The target was the flagellar assembly factor FliW from Clostridium.

Target sequence: MKVTFKKGLPGLDEYKDYEIQEIEGGEEFKLLQCNEKKELGLVIISPFQVEKEYEIKITDEIIKNLSITSPEDVLVYSTVTLNSDPKKITANLRAPILINVHTGLAEQLITENEKYKIKHPIFKG

Starting nanobody (VHH), numbered sequentially along the chain: ELQLVESGGGLVQAGGSLTVSCAASGFIFDIVAMGWSRQAPGKERELVAAILSLGLHTYADTVKGRFTISRDNAKNTLYLQMNSLKPEDTAMYYCAATKQYVSIIHLELFDYWGQGTQVTVSG

Predicted starting complex, target first:
């Protein structure tokens, strides 16, 4: 699935065009592959796989920016930070990536819900 | 200090198969990701495959379905099985590793590199 970040990702502002690809070894994980720099990719996971009751408020600004017409248009991903200890592998639940599946427009936003953390463990011990 | 030593390169006919290996020694306990890159004459180094701490692994589009990355933790050895080789696969193949906590798979991520092993595909 092709995706476009009009504003880029924080820290990667110059790269706007990505593709979501399957990653081997884990069905829950995907690769967000940069099309402009082939060696650049991010591991992503649905925050709903990490926190079943995950909640996200989609503001009017996000609806406009991503051309959202229905709640079913939206995919949500969180970036994954890897660690050699699986119990220390985390997802950034504080800054989800939202994607309109029909337009391919995407944006990373910061949620105001403080119960969600940047380093939220994926695998609980 | 973590050291990486590649082996298994050589000359192979187009359509053939070859396995390259990378032995890791030293402090290996906190390796987060390992990978293979390659550099053909006159070209930029490119990431070929990577294997991550969860056993997740990725491949460049040009090798997907032909190459398999794997790791034997008991021997601390990374492998790249290369099948259906093409002349375009001719390159110096480098083993790489990182101990950094990573959310981005990128060549600049890798802090440790081997000296490389040459793979030449004729035909």
């Amino acid at each position: 699935m092709k995706v476009t970040f009009k504003k880029g990702l924080p820290g990667l502002d110059e790269y706007k065009d990505y593709e979501i690809q399957e990653i081997e070894g884990g069905e829950e994980f995907k690769l967000l592959q940069c099309n402009e720099k082939k060696e650049l990719g991010l591991v992503i996971i649905s925050p709903f796989q990490v926190e079943k009751e995950y909640e996200i408020k989609i503001t009017d600004e996000i609806i406009k920016n991503l051309s959202i017409t229905s709640p079913e248009d939206v995919l949500v991903y969180s970036t994954v930070t890897l660690n050699s200890d699986p119990k220390k592998i985390t997802a950034n639940l504080r800054a989800p990536i939202l994607i309109n599946v029909h337009t391919g427009l995407a944006e990373q936003l910061i949620t105001e819900n403080e119960k969600y953390k940047i380093k939220h463990p994926i695998f609980k011990g | 200090e973590l050291q990486l030593v590649e082996s298994g390169g050589g000359l192979v006919q187009a359509g053939g198969s070859l396995t390259v290996s990378c032995a890791a020694s030293g402090f290996i306990f906190d390796i987060v990701a390992m990978g293979w890159s390659r550099q053909a004459p006159g070209k930029e180094r490119e990431l070929v495959a990577a294997i991550l701490s969860l056993g997740l692994h990725t491949y460049a589009d040009t090798v997907k379905g032909r190459f398999t990355i794997s790791r034997d933790n008991a021997k601390n050895t990374l492998y790249l099985q290369m099948n259906s080789l093409k002349p375009e696969d001719t390159a110096m193949y480098y083993c790489a590793a990182t101990k950094q906590y990573v959310s981005i798979i990128h060549l600049e991520l890798f802090d440790y590199w081997g000296q490389g092993t040459q793979v030449t595909v004729s035909g």

All structures and effects on binding described here were computed, not measured.

## Candidate 1: L56F

L56F replaced Leu56, in the binder's CDR2 loop, with a larger, aromatic phenylalanine. The starting design could not be placed reliably on FliW, so the leucine had no assignable partners. As a result of L56F, predicted affinity decreased. The variant's placement was also uncertain, leaving no contacts to explain the loss, and the starting design remained the best design so far.

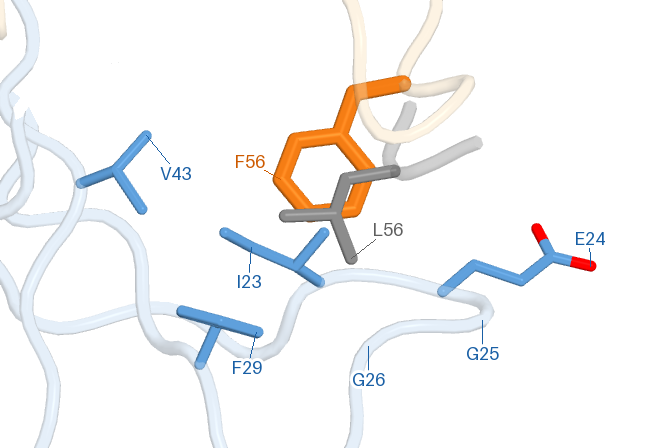
L56F, with the old side chain in gray, the new one in orange and target residues, including Ile23, Gly25 and Phe29, in blue. Each close-up shows one of several predicted models, with close polar atoms joined by dashes; the discussion ignores those that don't recur across predictions.

## Candidate 2: L52I

L52I exchanged another CDR2 leucine, also without known contacts, for its isomer. In terms of predicted binding, the substitution made the binder inferior to the best design so far. No dependable complex emerged. Isoleucine is similarly hydrophobic but branches closer to the backbone, so side-chain shape may have mattered here. Leu52 was kept.

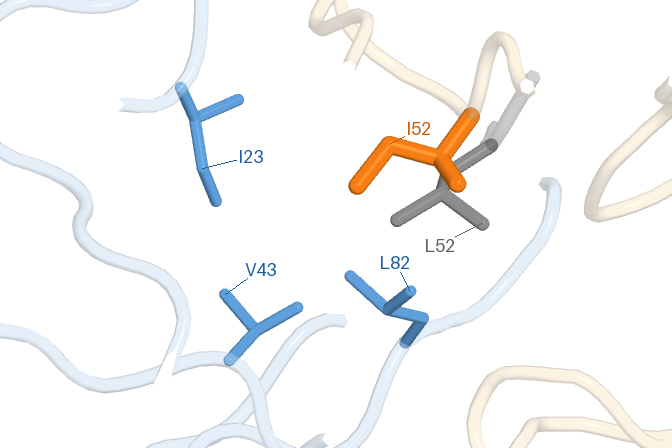
L52I, shown with target residues Ile23, Val43 and Leu82.

## Candidate 3: L52W

L52W put tryptophan, the largest side chain, in place of the same leucine. Compared with the best design so far, it produced looser modelled binding and was set aside. The binder's position on FliW stayed unresolved. Since both an isomer and a bulky ring had fallen short, hydrophobicity alone seemed insufficient at position 52.

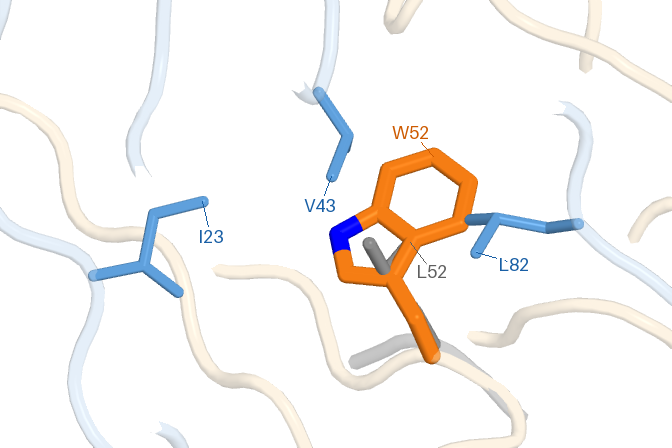
L52W, with Ile23, Val43 and Leu82 of the target.

## Candidate 4: I104S

I104S changed Ile104 in the binder's CDR3, whose partners were undetermined, to a small, polar serine. In the prediction, this variant looked like a worse binder than the best design so far. Removing nonpolar surface was a plausible cause, although there was no trustworthy structure against which to check that idea. Ile104 stayed.

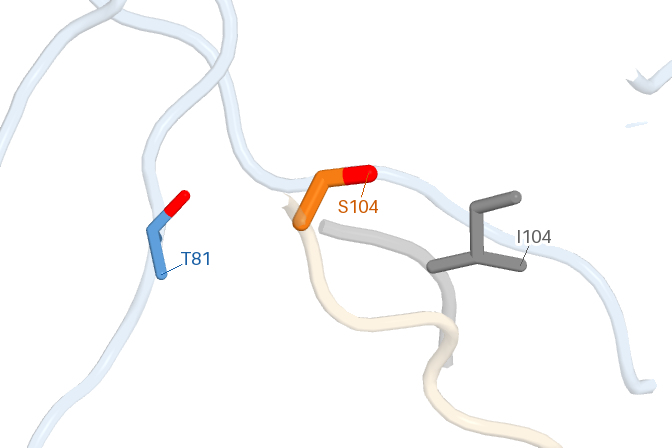
I104S, with the old binder laid onto the new pose and target Thr81 drawn.

## Candidate 5: L54H

L54H introduced a polar imidazole ring at Leu54 of CDR2, another residue with no established contacts. With L54H, the binder was predicted to hold the target less firmly, and the leucine was retained. The result suggested a preference for a nonpolar side chain, but the complex was too uncertain to show why.

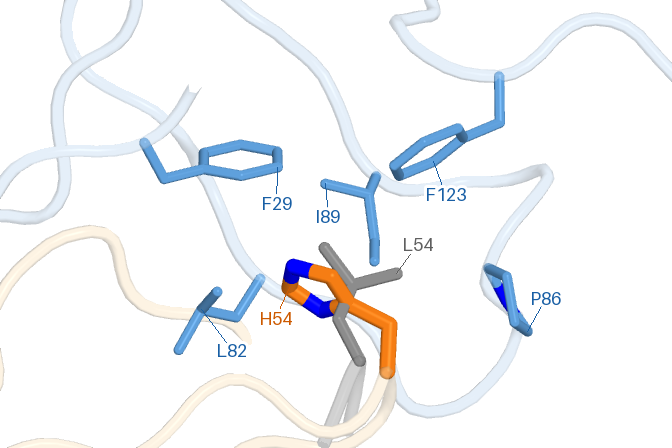
L54H, shown with target residues including Phe29, Ile89 and Phe123.

## Candidate 6: L56T

L56T replaced the binder's Leu56, its surroundings still undefined, with a shorter side chain bearing a hydroxyl group. Binding to the target was computed for this variant, and the result was a loss relative to the best design so far. No reliable contacts were available to account for it. Like the larger phenylalanine, the smaller threonine was dropped.

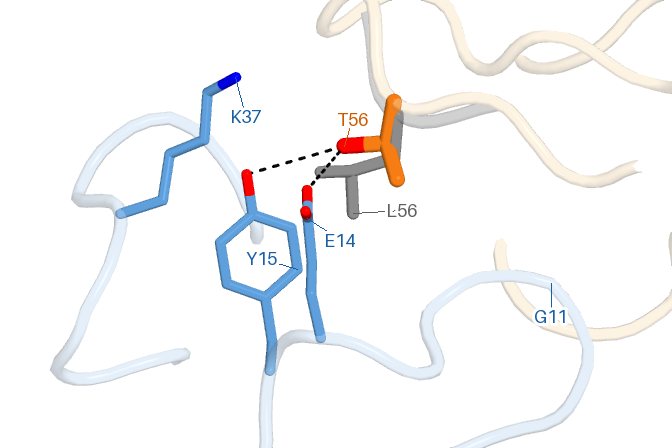
L56T, with the old binder overlaid on the new pose and target residues Gly11, Glu14, Tyr15 and Lys37 drawn.

## Candidate 7: I105N

I105N swapped Ile105 of CDR3, for which no partner could be named, for a polar amide of roughly similar size. Predicted affinity fell as a result, and the substitution was discarded. The variant had no well-defined binding mode, so a need for hydrophobic character at this position was only a tentative inference.

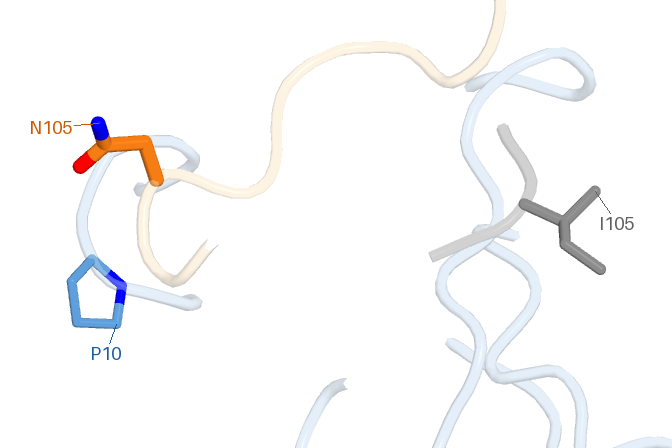
I105N, with the old binder superimposed on the new pose and target Pro10 drawn.

## Candidate 8: L56I

L56I moved the branch point of the binder's Leu56 while preserving its volume; the leucine's contacts were still unknown. For binding FliW, the change was expected to leave the binder inferior to the best design so far. Again the complex was unresolved. Leucine had now outranked a larger residue, a smaller one and its own isomer, which suggested that its particular shape suited the position, and it was kept.

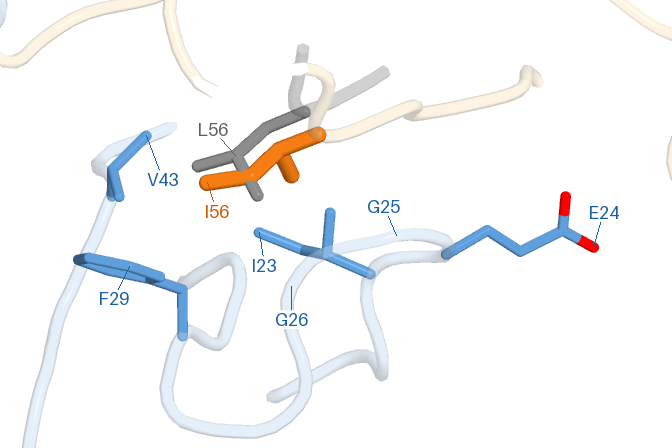
L56I, with target residues including Ile23, Gly25, Phe29 and Val43.

## Candidate 9: H106T

H106T replaced His106 in CDR3, which had no assignable contacts, with the more compact threonine. Compared with the best design so far, the substitution produced tighter predicted binding.

The binder now took up a well-defined position on FliW, with its Thr106 resting against target Leu40. Threonine has a methyl group that can meet a leucine side chain, and it may have fitted where the histidine ring did not. Its branching near the backbone also favors an extended chain, which could have helped to organize the loop. H106T was carried forward.

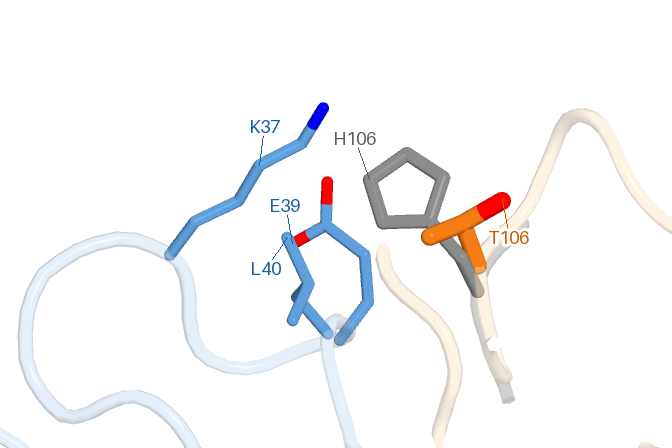
H106T, shown with target residues Lys37, Glu39 and Leu40.

## Candidate 10: D30Y

D30Y placed a large aromatic residue at Asp30 in CDR1, where the aspartate only grazed target Ser84. The modelled variant looked like a far worse binder than the best design so far.

It could no longer be placed on the target with confidence. One marginal contact did not explain so large a loss. Tyrosine may have been too bulky, or aspartate may have helped to shape the loop. Either way, a residue that scarcely met the target was not necessarily free to change, and Asp30 was retained.

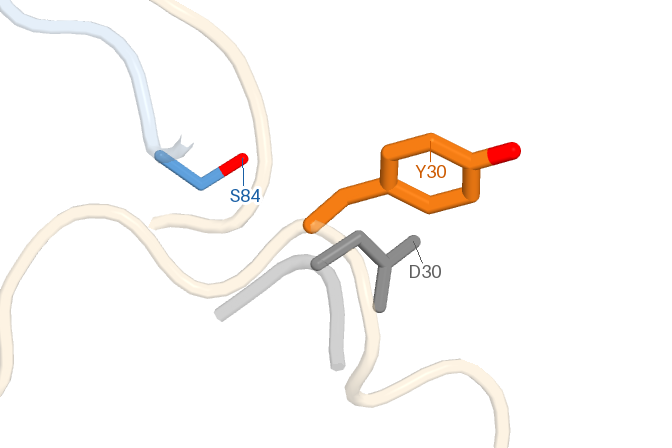
D30Y, shown with Ser84 of the target.

## Candidate 11: V32N

V32N exchanged the nonpolar Val32 of CDR1 for asparagine. The valine had lain against Leu82, Asn83 and Ser84 in a target loop. With V32N, the binder held the target much more firmly in the prediction.

Asn32 stayed against target Asn83 and formed hydrogen bonds to both the backbone and the side chain of Ser84. An amide can donate and accept hydrogen bonds, so it probably satisfied polar groups that valine could only cover. CDR3 adjusted as well: binder Tyr101 gained contact with target Lys88 and lost its hydrogen bond to Asn83, while binder Val102 ceased to pack against target Leu82. V32N joined H106T in the best design so far.

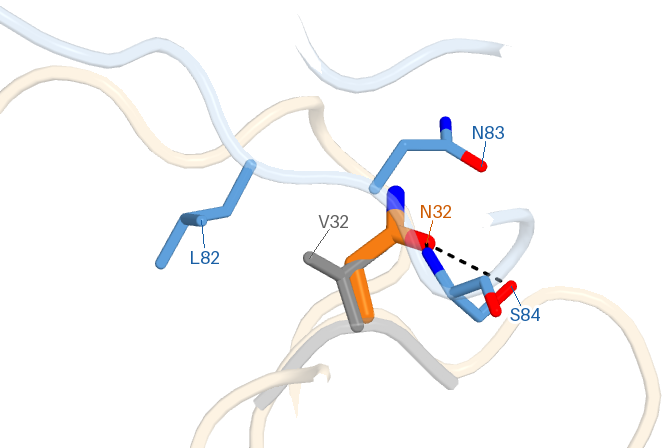
V32N, with target residues Leu82, Asn83 and Ser84.

## Candidate 12: I105K

I105K put a long, positively charged lysine at Ile105 of CDR3. The isoleucine had sat against target Gly41, and the two residues shared a hydrogen bond between their backbones. When binding was computed for this variant, the result was a large loss relative to the best design so far.

The predicted complex became unreliable. Glycine has no side chain and lets a neighbor approach closely, so lysine may have been forced to bury its charge. Isoleucine also favors the extended conformation that suits backbone pairing. The earlier loss with asparagine was consistent with a preference for a branched, nonpolar residue, and Ile105 stayed.

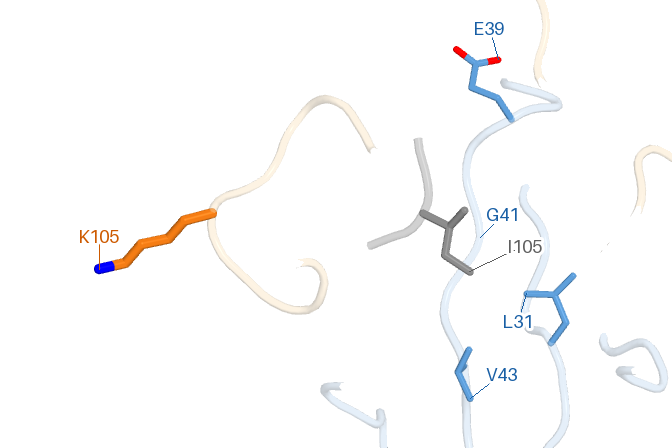
I105K, with the variant laid onto the earlier design's pose and target residues Leu31, Glu39, Gly41 and Val43 drawn.

## Candidate 13: H57T

H57T shortened His57 in CDR2 to threonine. The histidine had leaned on target Glu24, to which it was also joined by a hydrogen bond between backbones. As a result of H57T, predicted affinity decreased sharply.

Thr57 preserved the hydrogen bond but lost the packing against Glu24, probably because it was too short to reach. Backbone pairing therefore seemed to be only part of what this position supplied. The same exchange had been favorable at position 106, a reminder that the effect of a substitution depends on its surroundings. H57T was not kept.

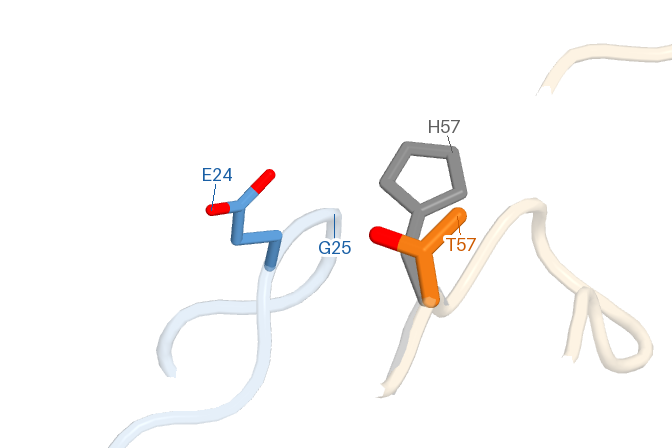
H57T, shown with target residues Glu24 and Gly25.

## Candidate 14: H57K

H57K replaced the same histidine, with its packing and backbone hydrogen bond to target Glu24, by lysine. In terms of modelled binding, this made the binder superior to the best design so far.

Lys57 kept both interactions and added a salt bridge to Glu24. Its long hydrocarbon stem probably supplied the contact that threonine lacked, while its amino group offered a more dependable positive charge than histidine, which is mostly uncharged at neutral pH. The gain came even though binder Tyr101 lost its contact with target Lys88. H57K was carried forward.

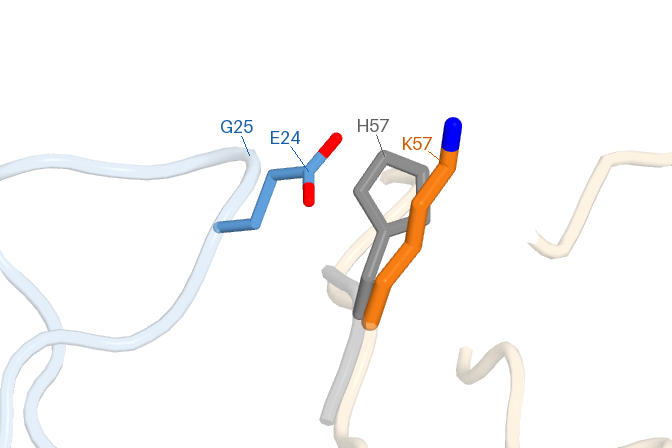
H57K, with Glu24 and Gly25 of the target.

## Candidate 15: V102F

V102F enlarged Val102 of CDR3 to phenylalanine. The valine had engaged target Leu82 through a hydrogen bond between their backbones. Compared with the best design so far, V102F produced looser predicted binding.

Phe102 retained that bond and added packing against Leu82, but binder Leu56 lost its own contact with this target residue. Meanwhile, binder Tyr101 regained a hydrogen bond to target Asn83 and no longer rested on Thr81. The ring may have competed for a surface that was already occupied, disturbing more than it contributed. Val102 was kept.

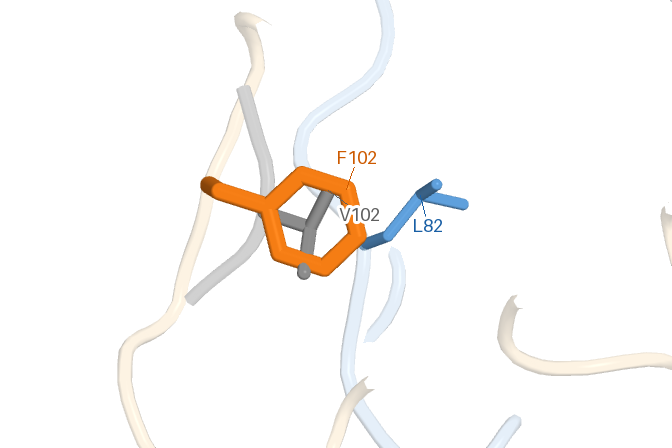
V102F, shown with target Leu82.

## The overall best design

The best design of the series carried V32N+H57K+H106T. It had a confidently modelled interface and was predicted to bind far better than the starting design.

Final sequence: ELQLVESGGGLVQAGGSLTVSCAASGFIFDINAMGWSRQAPGKERELVAAILSLGLKTYADTVKGRFTISRDNAKNTLYLQMNSLKPEDTAMYYCAATKQYVSIITLELFDYWGQGTQVTVSG

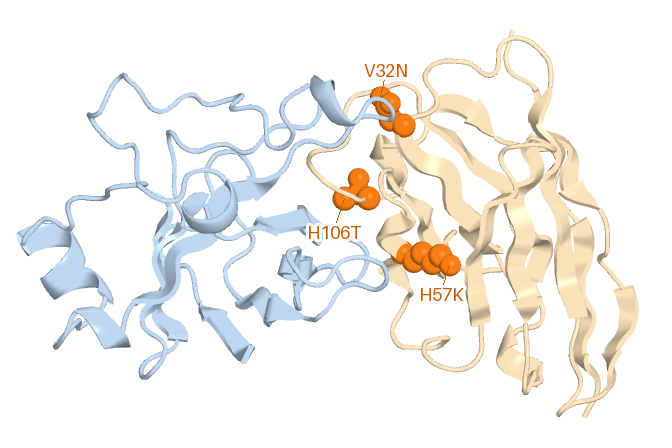
The whole final complex, with the target in pale blue, the binder in pale orange and the side chains changed by V32N+H57K+H106T as orange spheres.

## What the predictions favored against FliW

The predictions favored aliphatic side chains against the target's nonpolar surfaces. In the binder's CDR2, Leu52 met target Leu82, Leu54 met Phe29, Ile89 and Phe123, and Leu56 met Ile23, Gly25, Phe29 and Leu82. In CDR3, Ile104 lay against target Leu12, Leu40 and Leu42, Ile105 covered Gly41, and the compact Thr106 touched Leu40. Backbone hydrogen bonds tied binder residues 57, 102 and 105 to target Glu24, Leu82 and Gly41, respectively.

At polar sites, the predictions favored complementary groups: an amide at binder position 32 for target Ser84, and a long, positive side chain at 57 for Glu24. Binder Ser53, Lys64 and Ser103 also formed hydrogen bonds, and Glu108 made a salt bridge to target Lys37, but these positions were never varied, so their importance was untested.

The changes to avoid in the binder, according to the predictions, were aromatic bulk at 30, 52, 56 and 102, polar or charged replacements at 54, 104 and 105, and a short side chain at 57. At 52 and 56, even isoleucine was a poorer choice than leucine. Most comparisons at the aliphatic positions were made without a reliable complex, so they said more about which residue was preferred than about why.